# Tuning a minibinder against a bacterial copper-binding protein

The target is a bacterial copper-binding protein that folds into a four-helix bundle. The site is a helical surface where charged side chains surround a patch of alanine, methionine and glycine.

Target sequence: MTLHVTSMLDTHPKGLGGLDRDRLAACIAACLECAATCTACADSCLGEDMVADMVRCIRLNADCADVCAATGAVLSRQTERDPALTRALLEACRTACKACGDECAMHGGMHEHCRVCAESCRRCEQACAELLASLG

Starting minibinder: NREDRRKVDRLLDWFEREFARLLRDYEDEARLYGGDDYEERREIVIRFYREAMRAFRELLDEYDDPDIRRRVRRAARKIRNAFYRAFGEQ

A model of the two together, with the target as the first chain:
Amino acid sequence: MTLHVTSMLDTHPKGLGGLDRDRLAACIAACLECAATCTACADSCLGEDMVADMVRCIRLNADCADVCAATGAVLSRQTERDPALTRALLEACRTACKACGDECAMHGGMHEHCRVCAESCRRCEQACAELLASLG
Amino acid sequence: NREDRRKVDRLLDWFEREFARLLRDYEDEARLYGGDDYEERREIVIRFYREAMRAFRELLDEYDDPDIRRRVRRAARKIRNAFYRAFGEQ
Repeated sequence: MTLHVTSMLDTHPKGLGGLDRDRLAACIAACLECAATCTACADSCLGEDMVADMVRCIRLNADCADVCAATGAVLSRQTERDPALTRALLEACRTACKACGDECAMHGGMHEHCRVCAESCRRCEQACAELLASLG
Repeated sequence: NREDRRKVDRLLDWFEREFARLLRDYEDEARLYGGDDYEERREIVIRFYREAMRAFRELLDEYDDPDIRRRVRRAARKIRNAFYRAFGEQ
């Protein structure tokens, strides 16, 4: 089962307001995937015997999941898009993904779920940066 | 065994890719900006380097397989050489 992000963008009655279609689609998909991955990773960290070593990782995963979920939802809406809100969310999401990716990476040697999550965070961070750059 | 070799290879590949990414981020920050972000990026690379070397020591303690040990030492050399190039002691 794949996300219908591109199809929903292509069929929008108001179009994309000049946004780069491919970068927008990639960013929405990356945000939604990262939100799910970070949610799962935070819970996986809670299940580890050495959970006390993972407090910062758990917190950053939780924050990143929330920011990515909100960003993905707002980017999926084109009608009456607020360019300032779009930029602010992308910058916040980029920041959250970078911090979460960095922290998850520190645990990736010991915990495969942290390696998986770090990779999702890096993908989302890059997608946010690329969409931001295309805004001009 | 073959399963262990594949697991170790995936882990070593991940360490190499992630170290390269963190190092690129640090080098990009050093080129464009100074100040607090530069120092923070530096500490992140150093922290990851220490985690990688710890993981490699643990793998060498865990596995007697000569092929696994050779691959771990190779990854350690690559990362150590890249670390020295970026933060040289000279």

Every structure and binding outcome here is computed, not measured.

Residues numbered above 90 belong to the target, and all others named here belong to the binder. The binder's W14, F15, I44 and F48 cover the patch around A105, M106, G108 and G109, with salt bridges on either side. Each variant is made from, and compared with, the best design so far, called the parent.

## 1. Positions 41, 47 and 48

With R to G at position 41, R to D at 47 and F to H at 48, does the variant match, exceed or fall short of the parent? It is predicted to fall far short, with no reliable placement on the target. Removing the arginines that pair with D102 and E103 probably hurts, as may a more polar ring against M106.

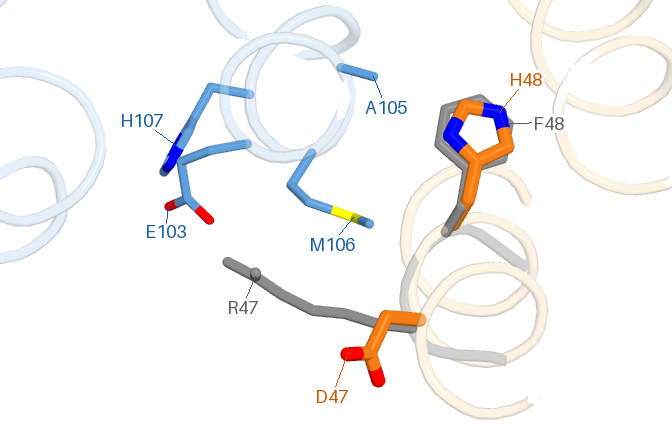
Positions 47 (R to D) and 48 (F to H) overlaid on the parent's pose near E103 and M106, with old side chains gray, new ones orange and target residues blue. Here and below, any dashes link polar atoms that lie close in one sampled model; a bond that most other predictions lack is treated as absent in the text.

## 2. Positions 14, 25 and 44

What comes of W to R at position 14, D to Y at 25 and I to F at 44? A large reduction in predicted binding. The parent's W14 lies across A105, G108, R115 and E119, where arginine might be repelled by R115. The variant's pose is too uncertain to check this.

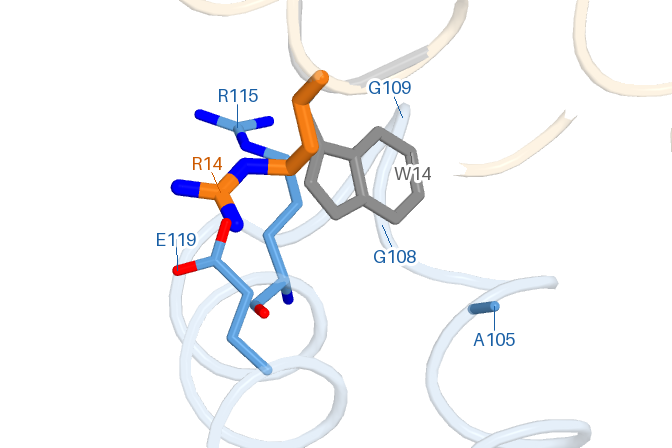
W to R at position 14, overlaid near A105, G108 and R115.

## 3. Positions 36, 41 and 51

Should D to A at position 36, R to K at 41 and E to N at 51 be avoided? As a set, yes: predicted binding drops. Lysine keeps R41's charge but loses its salt bridge to D102, perhaps through shorter reach. N51's new hydrogen bond to the M106 backbone apparently cannot compensate, and position 36 stays off the interface.

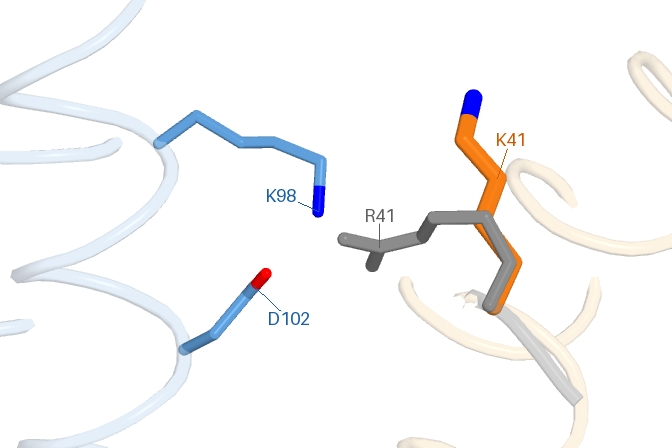
R to K at position 41, beside K98 and D102.

## 4. Positions 21, 44 and 51

Would R to G at position 21, I to E at 44 and E to P at 51 impair recognition? Yes, severely in the prediction, which yields no dependable complex. I44 rests on D102 and M106, so glutamate would put acid beside acid. Glycine and proline may also destabilize their helices.

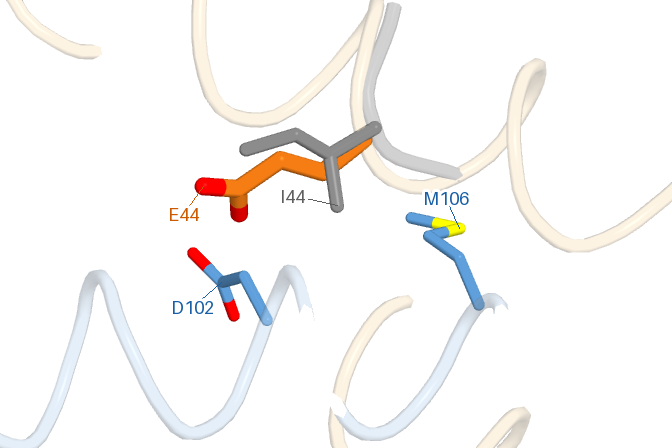
I to E at position 44, overlaid near D102 and M106.

## 5. Positions 9, 14 and 45

How does a variant with D to S at position 9, W to F at 14 and V to A at 45 compare with the parent? Its predicted binding falls far short, and its docking is uncertain. Only W14 had steady target contacts. A smaller ring may cover less surface, though the other changes could act through the binder's fold.

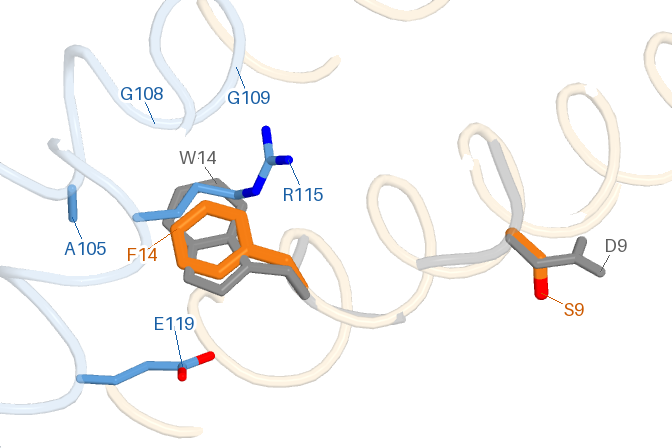
Positions 14 (W to F) and 9 (D to S), overlaid with A105, G108 and R115.

## 6. Positions 14, 41 and 51

What is the outcome of W to F at position 14, R to K at 41 and E to N at 51? A reduction in predicted binding. F14 keeps tryptophan's contacts except E119, and N51 again bonds to the M106 backbone. Positions 41 and 44 both let go of D102, which probably contributes.

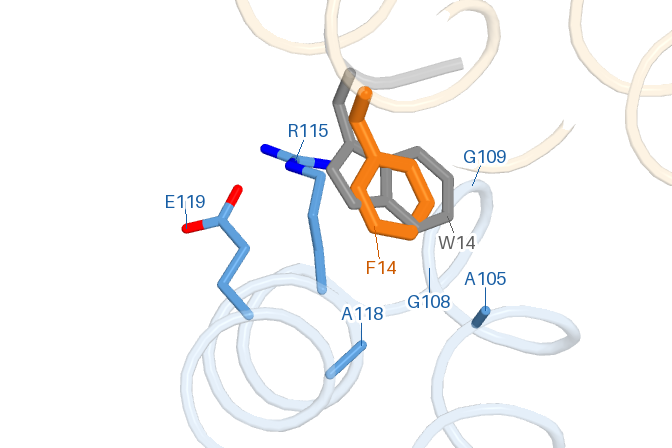
W to F at position 14, with A105, G108, R115 and E119.

## 7. Positions 11, 22 and 48

Is the combination of L to I at position 11, L to F at 22 and F to Y at 48 one to avoid? Yes, modelled binding drops. Position 11 moves from R115 to G109 and M110, F22 meets D102, and Y48 loses A105. W14 gains contacts, but the R17–E119 salt bridge breaks and I44 leaves D102, suggesting an unfavorable shift of the whole interface.

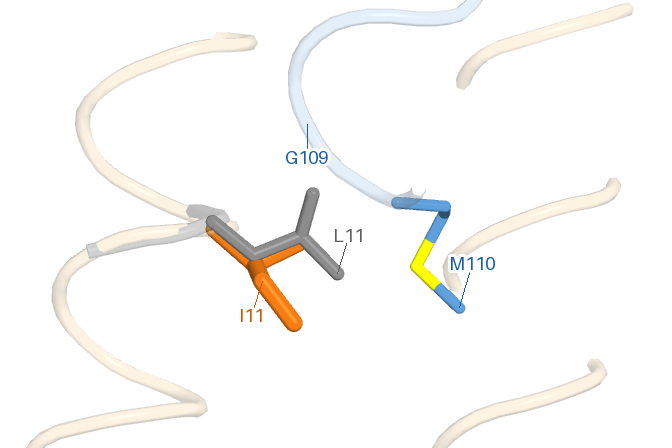
L to I at position 11 near G109 and M110, with the parent overlaid on the new pose.

## 8. Positions 18, 41 and 47

Do E to M at position 18, R to W at 41 and R to M at 47 weaken recognition? Yes, predicted recognition collapses, leaving no trustworthy pose. The likely cause is that uncharged side chains cannot replace the salt bridges to R122, D102 and E103, respectively.

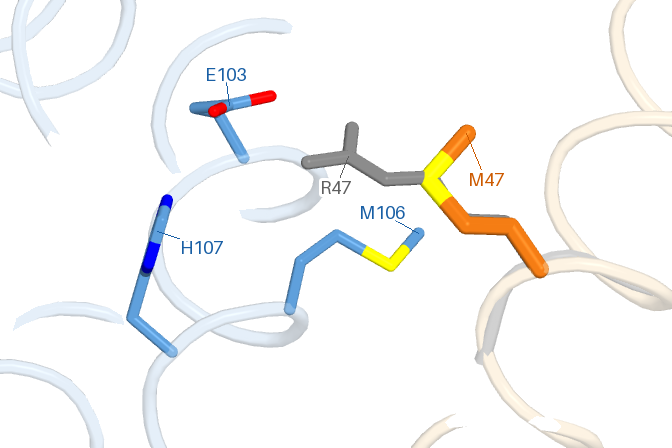
R to M at position 47, overlaid near E103 and M106.

## 9. Positions 14, 21 and 22

With W to H at position 14, R to H at 21 and L to D at 22, does binding hold, rise or fall? It is predicted to fall steeply. No clear pose emerges, but histidine offers less nonpolar surface than tryptophan, and D22 may be repelled by D102, which leucine only grazed.

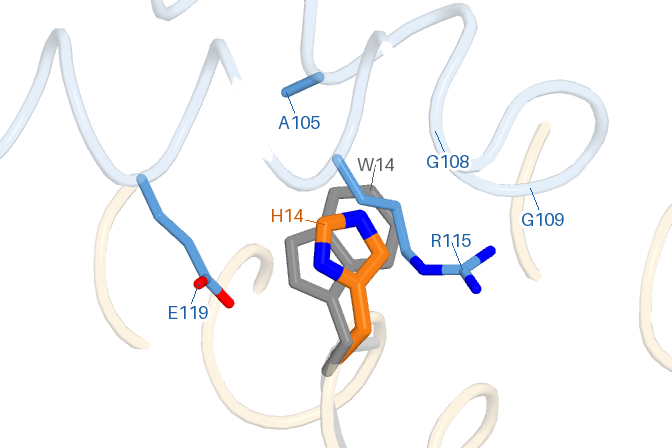
W to H at position 14, overlaid near A105, G108 and R115.

## 10. Positions 25, 47 and 51

What follows from D to E at position 25, R to A at 47 and E to I at 51? A large predicted loss, with the binder's placement unresolved. Position 25 keeps its charge, so suspicion falls more on alanine, which can neither pair with E103 nor cover M106 as R47 does.

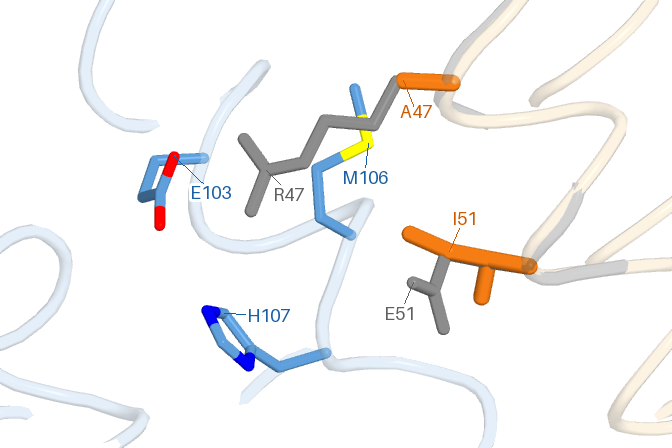
Positions 47 (R to A) and 51 (E to I), overlaid near E103 and M106.

## 11. Positions 41, 48 and 51

Should a designer steer clear of R to D at position 41, F to I at 48 and E to L at 51? Together, yes: predicted binding drops sharply, and no convincing complex forms. D41 would face a like charge in D102, while I48 gives up the ring that covers A105 and M106.

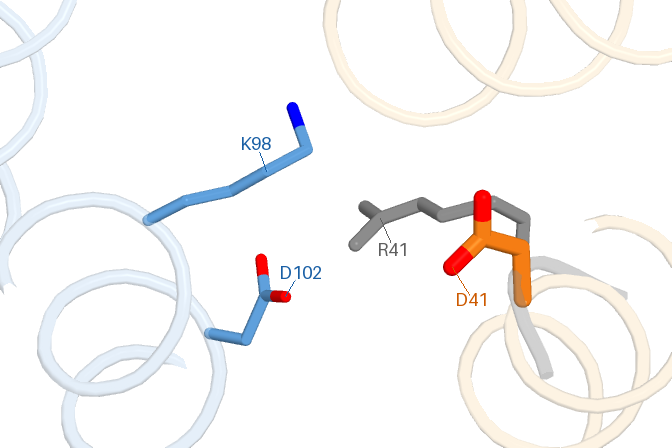
R to D at position 41, overlaid near K98 and D102.

## 12. Positions 10, 14 and 41

Is it true that R to E at position 10, W to F at 14 and R to Y at 41 impair recognition? True, and the predicted loss is large. R10 has no stable target partner, so the smaller ring at 14 and the missing charge opposite D102 are likelier causes, though the pose is unreliable.

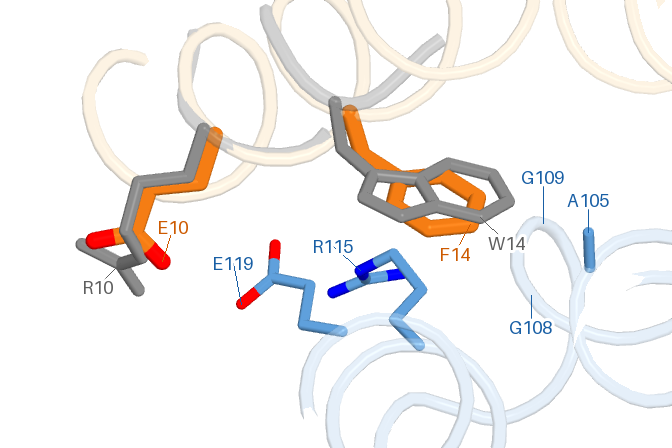
Positions 14 (W to F) and 10 (R to E), overlaid with R115 and E119.

## 13. Positions 30, 58 and 74

With A to V at position 30, E to R at 58 and R to E at 74, does the variant match, exceed or trail the parent? It exceeds it in predicted binding and becomes the new parent, carrying all three changes forward. Unlike E58, R58 reaches M110, extending the interface. That plausibly helps, although positions 30 and 74, which make no lasting target contact, could contribute indirectly.

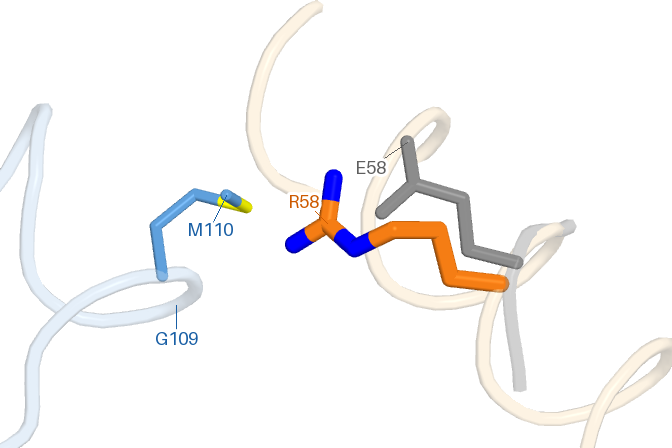
E to R at position 58, beside G109 and M110.

## 14. Positions 25, 47 and 58

What happens with D to L at position 25, R to Q at 47 and R to E at 58? A large reduction in predicted binding, without a settled pose. The starting design docks with E58, so that reversal alone seems insufficient. Losing the salt bridges from D25 to K98 and R47 to E103 may explain more.

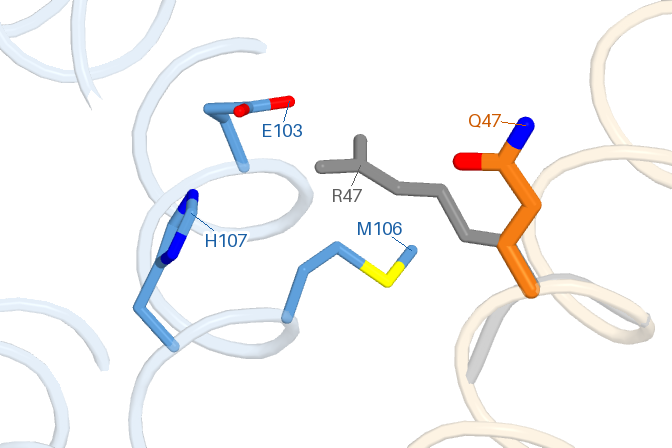
R to Q at position 47, overlaid near E103 and M106.

## 15. Positions 11, 21 and 25

Should L to Q at position 11, R to Y at 21 and D to Q at 25 be avoided? Not necessarily: the set is predicted to be neutral, and the parent stays. Q11 loses leucine's contact with R115. Y21 still leans on R122, now without charge repulsion, and hydrogen-bonds to E125, while Q25 holds K98 by a hydrogen bond instead of a salt bridge. Gains and losses may cancel.

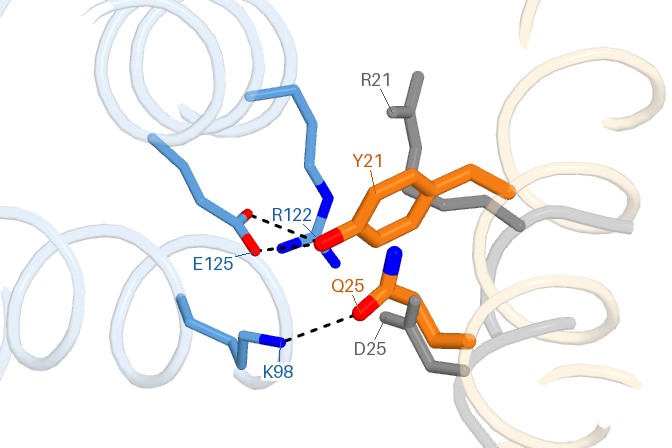
Positions 21 (R to Y) and 25 (D to Q), with K98, R122 and E125.

## 16. Positions 14, 17 and 41

Would recognition suffer from W to F at position 14, R to E at 17 and R to E at 41? Yes, it is predicted to suffer greatly, and no credible pose remains. Besides the smaller ring at 14, the charge reversals probably turn attraction to E119 and D102 into repulsion.

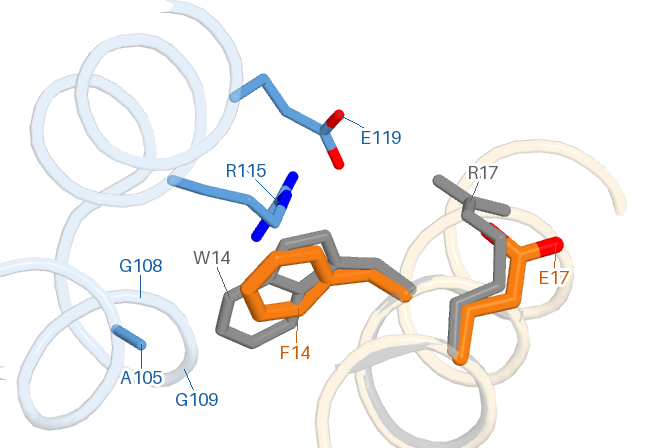
Positions 14 (W to F) and 17 (R to E), overlaid near R115 and E119.

## 17. Positions 22, 36 and 44

With L to F at position 22, D to P at 36 and I to M at 44, does binding hold, rise or fall? It is predicted to rise, and all three changes are kept. Where L22 only brushed the target, F22 lies against D102, A105 and M106. M44 preserves isoleucine's contacts, P36 sits in a loop off the interface, and E18 leaves A105. Fuller coverage of the patch may explain the gain, but F22 also appears in the poorer variant 7, so its surroundings seem to matter.

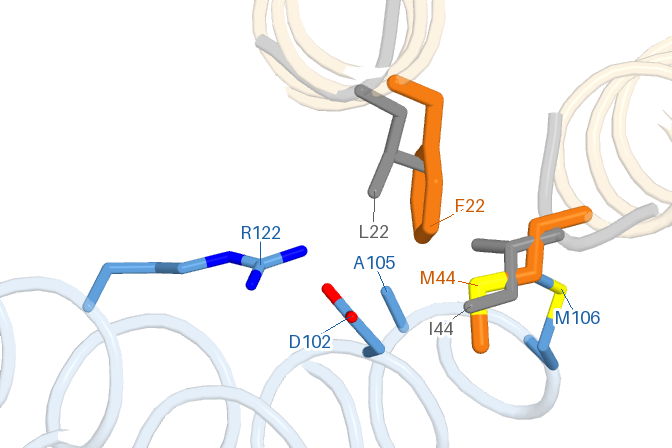
Positions 22 (L to F) and 44 (I to M), with D102, A105 and M106.

## What this target wants

The best design is variant 17, which inherits variant 13's changes and is predicted to bind far better than the start, with a confidently modelled interface.

Final sequence: NREDRRKVDRLLDWFEREFARFLRDYEDEVRLYGGPDYEERREMVIRFYREAMRAFRRLLDEYDDPDIRRRVREAARKIRNAFYRAFGEQ

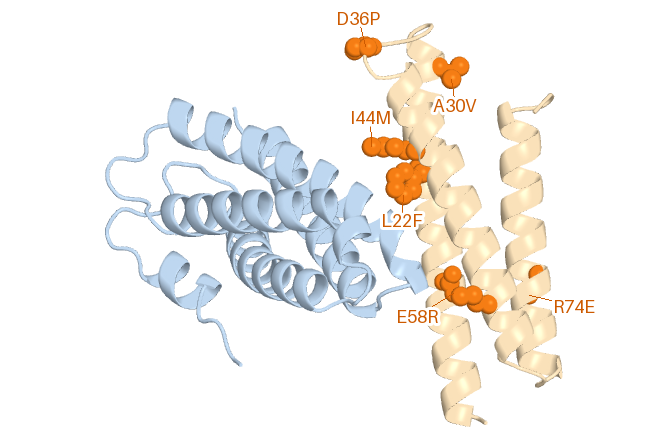
The final complex, with the target pale blue, the binder pale orange and side chains changed from the start as orange spheres.

Because the changes come in groups, lessons about single positions are inferences. The predictions favor large nonpolar side chains over the target's central patch: W14, F15, F22, M44 and F48. Around them, they favor complementary charges, pairing R17 with E119, E18 with R122, R41 with D102 and R47 with E103. At the edge, R58 rests on M110 and hydrogen-bonds to the G109 backbone. Positions 11, 21 and 25 can together accept uncharged polar replacements.

The predictions disfavor acids facing the target's acids, and glycine or proline within the contact helices. Above all, they argue for keeping W14, R41, R47 and F48, since every variant that replaces one fares worse, even when the substitute is chemically similar.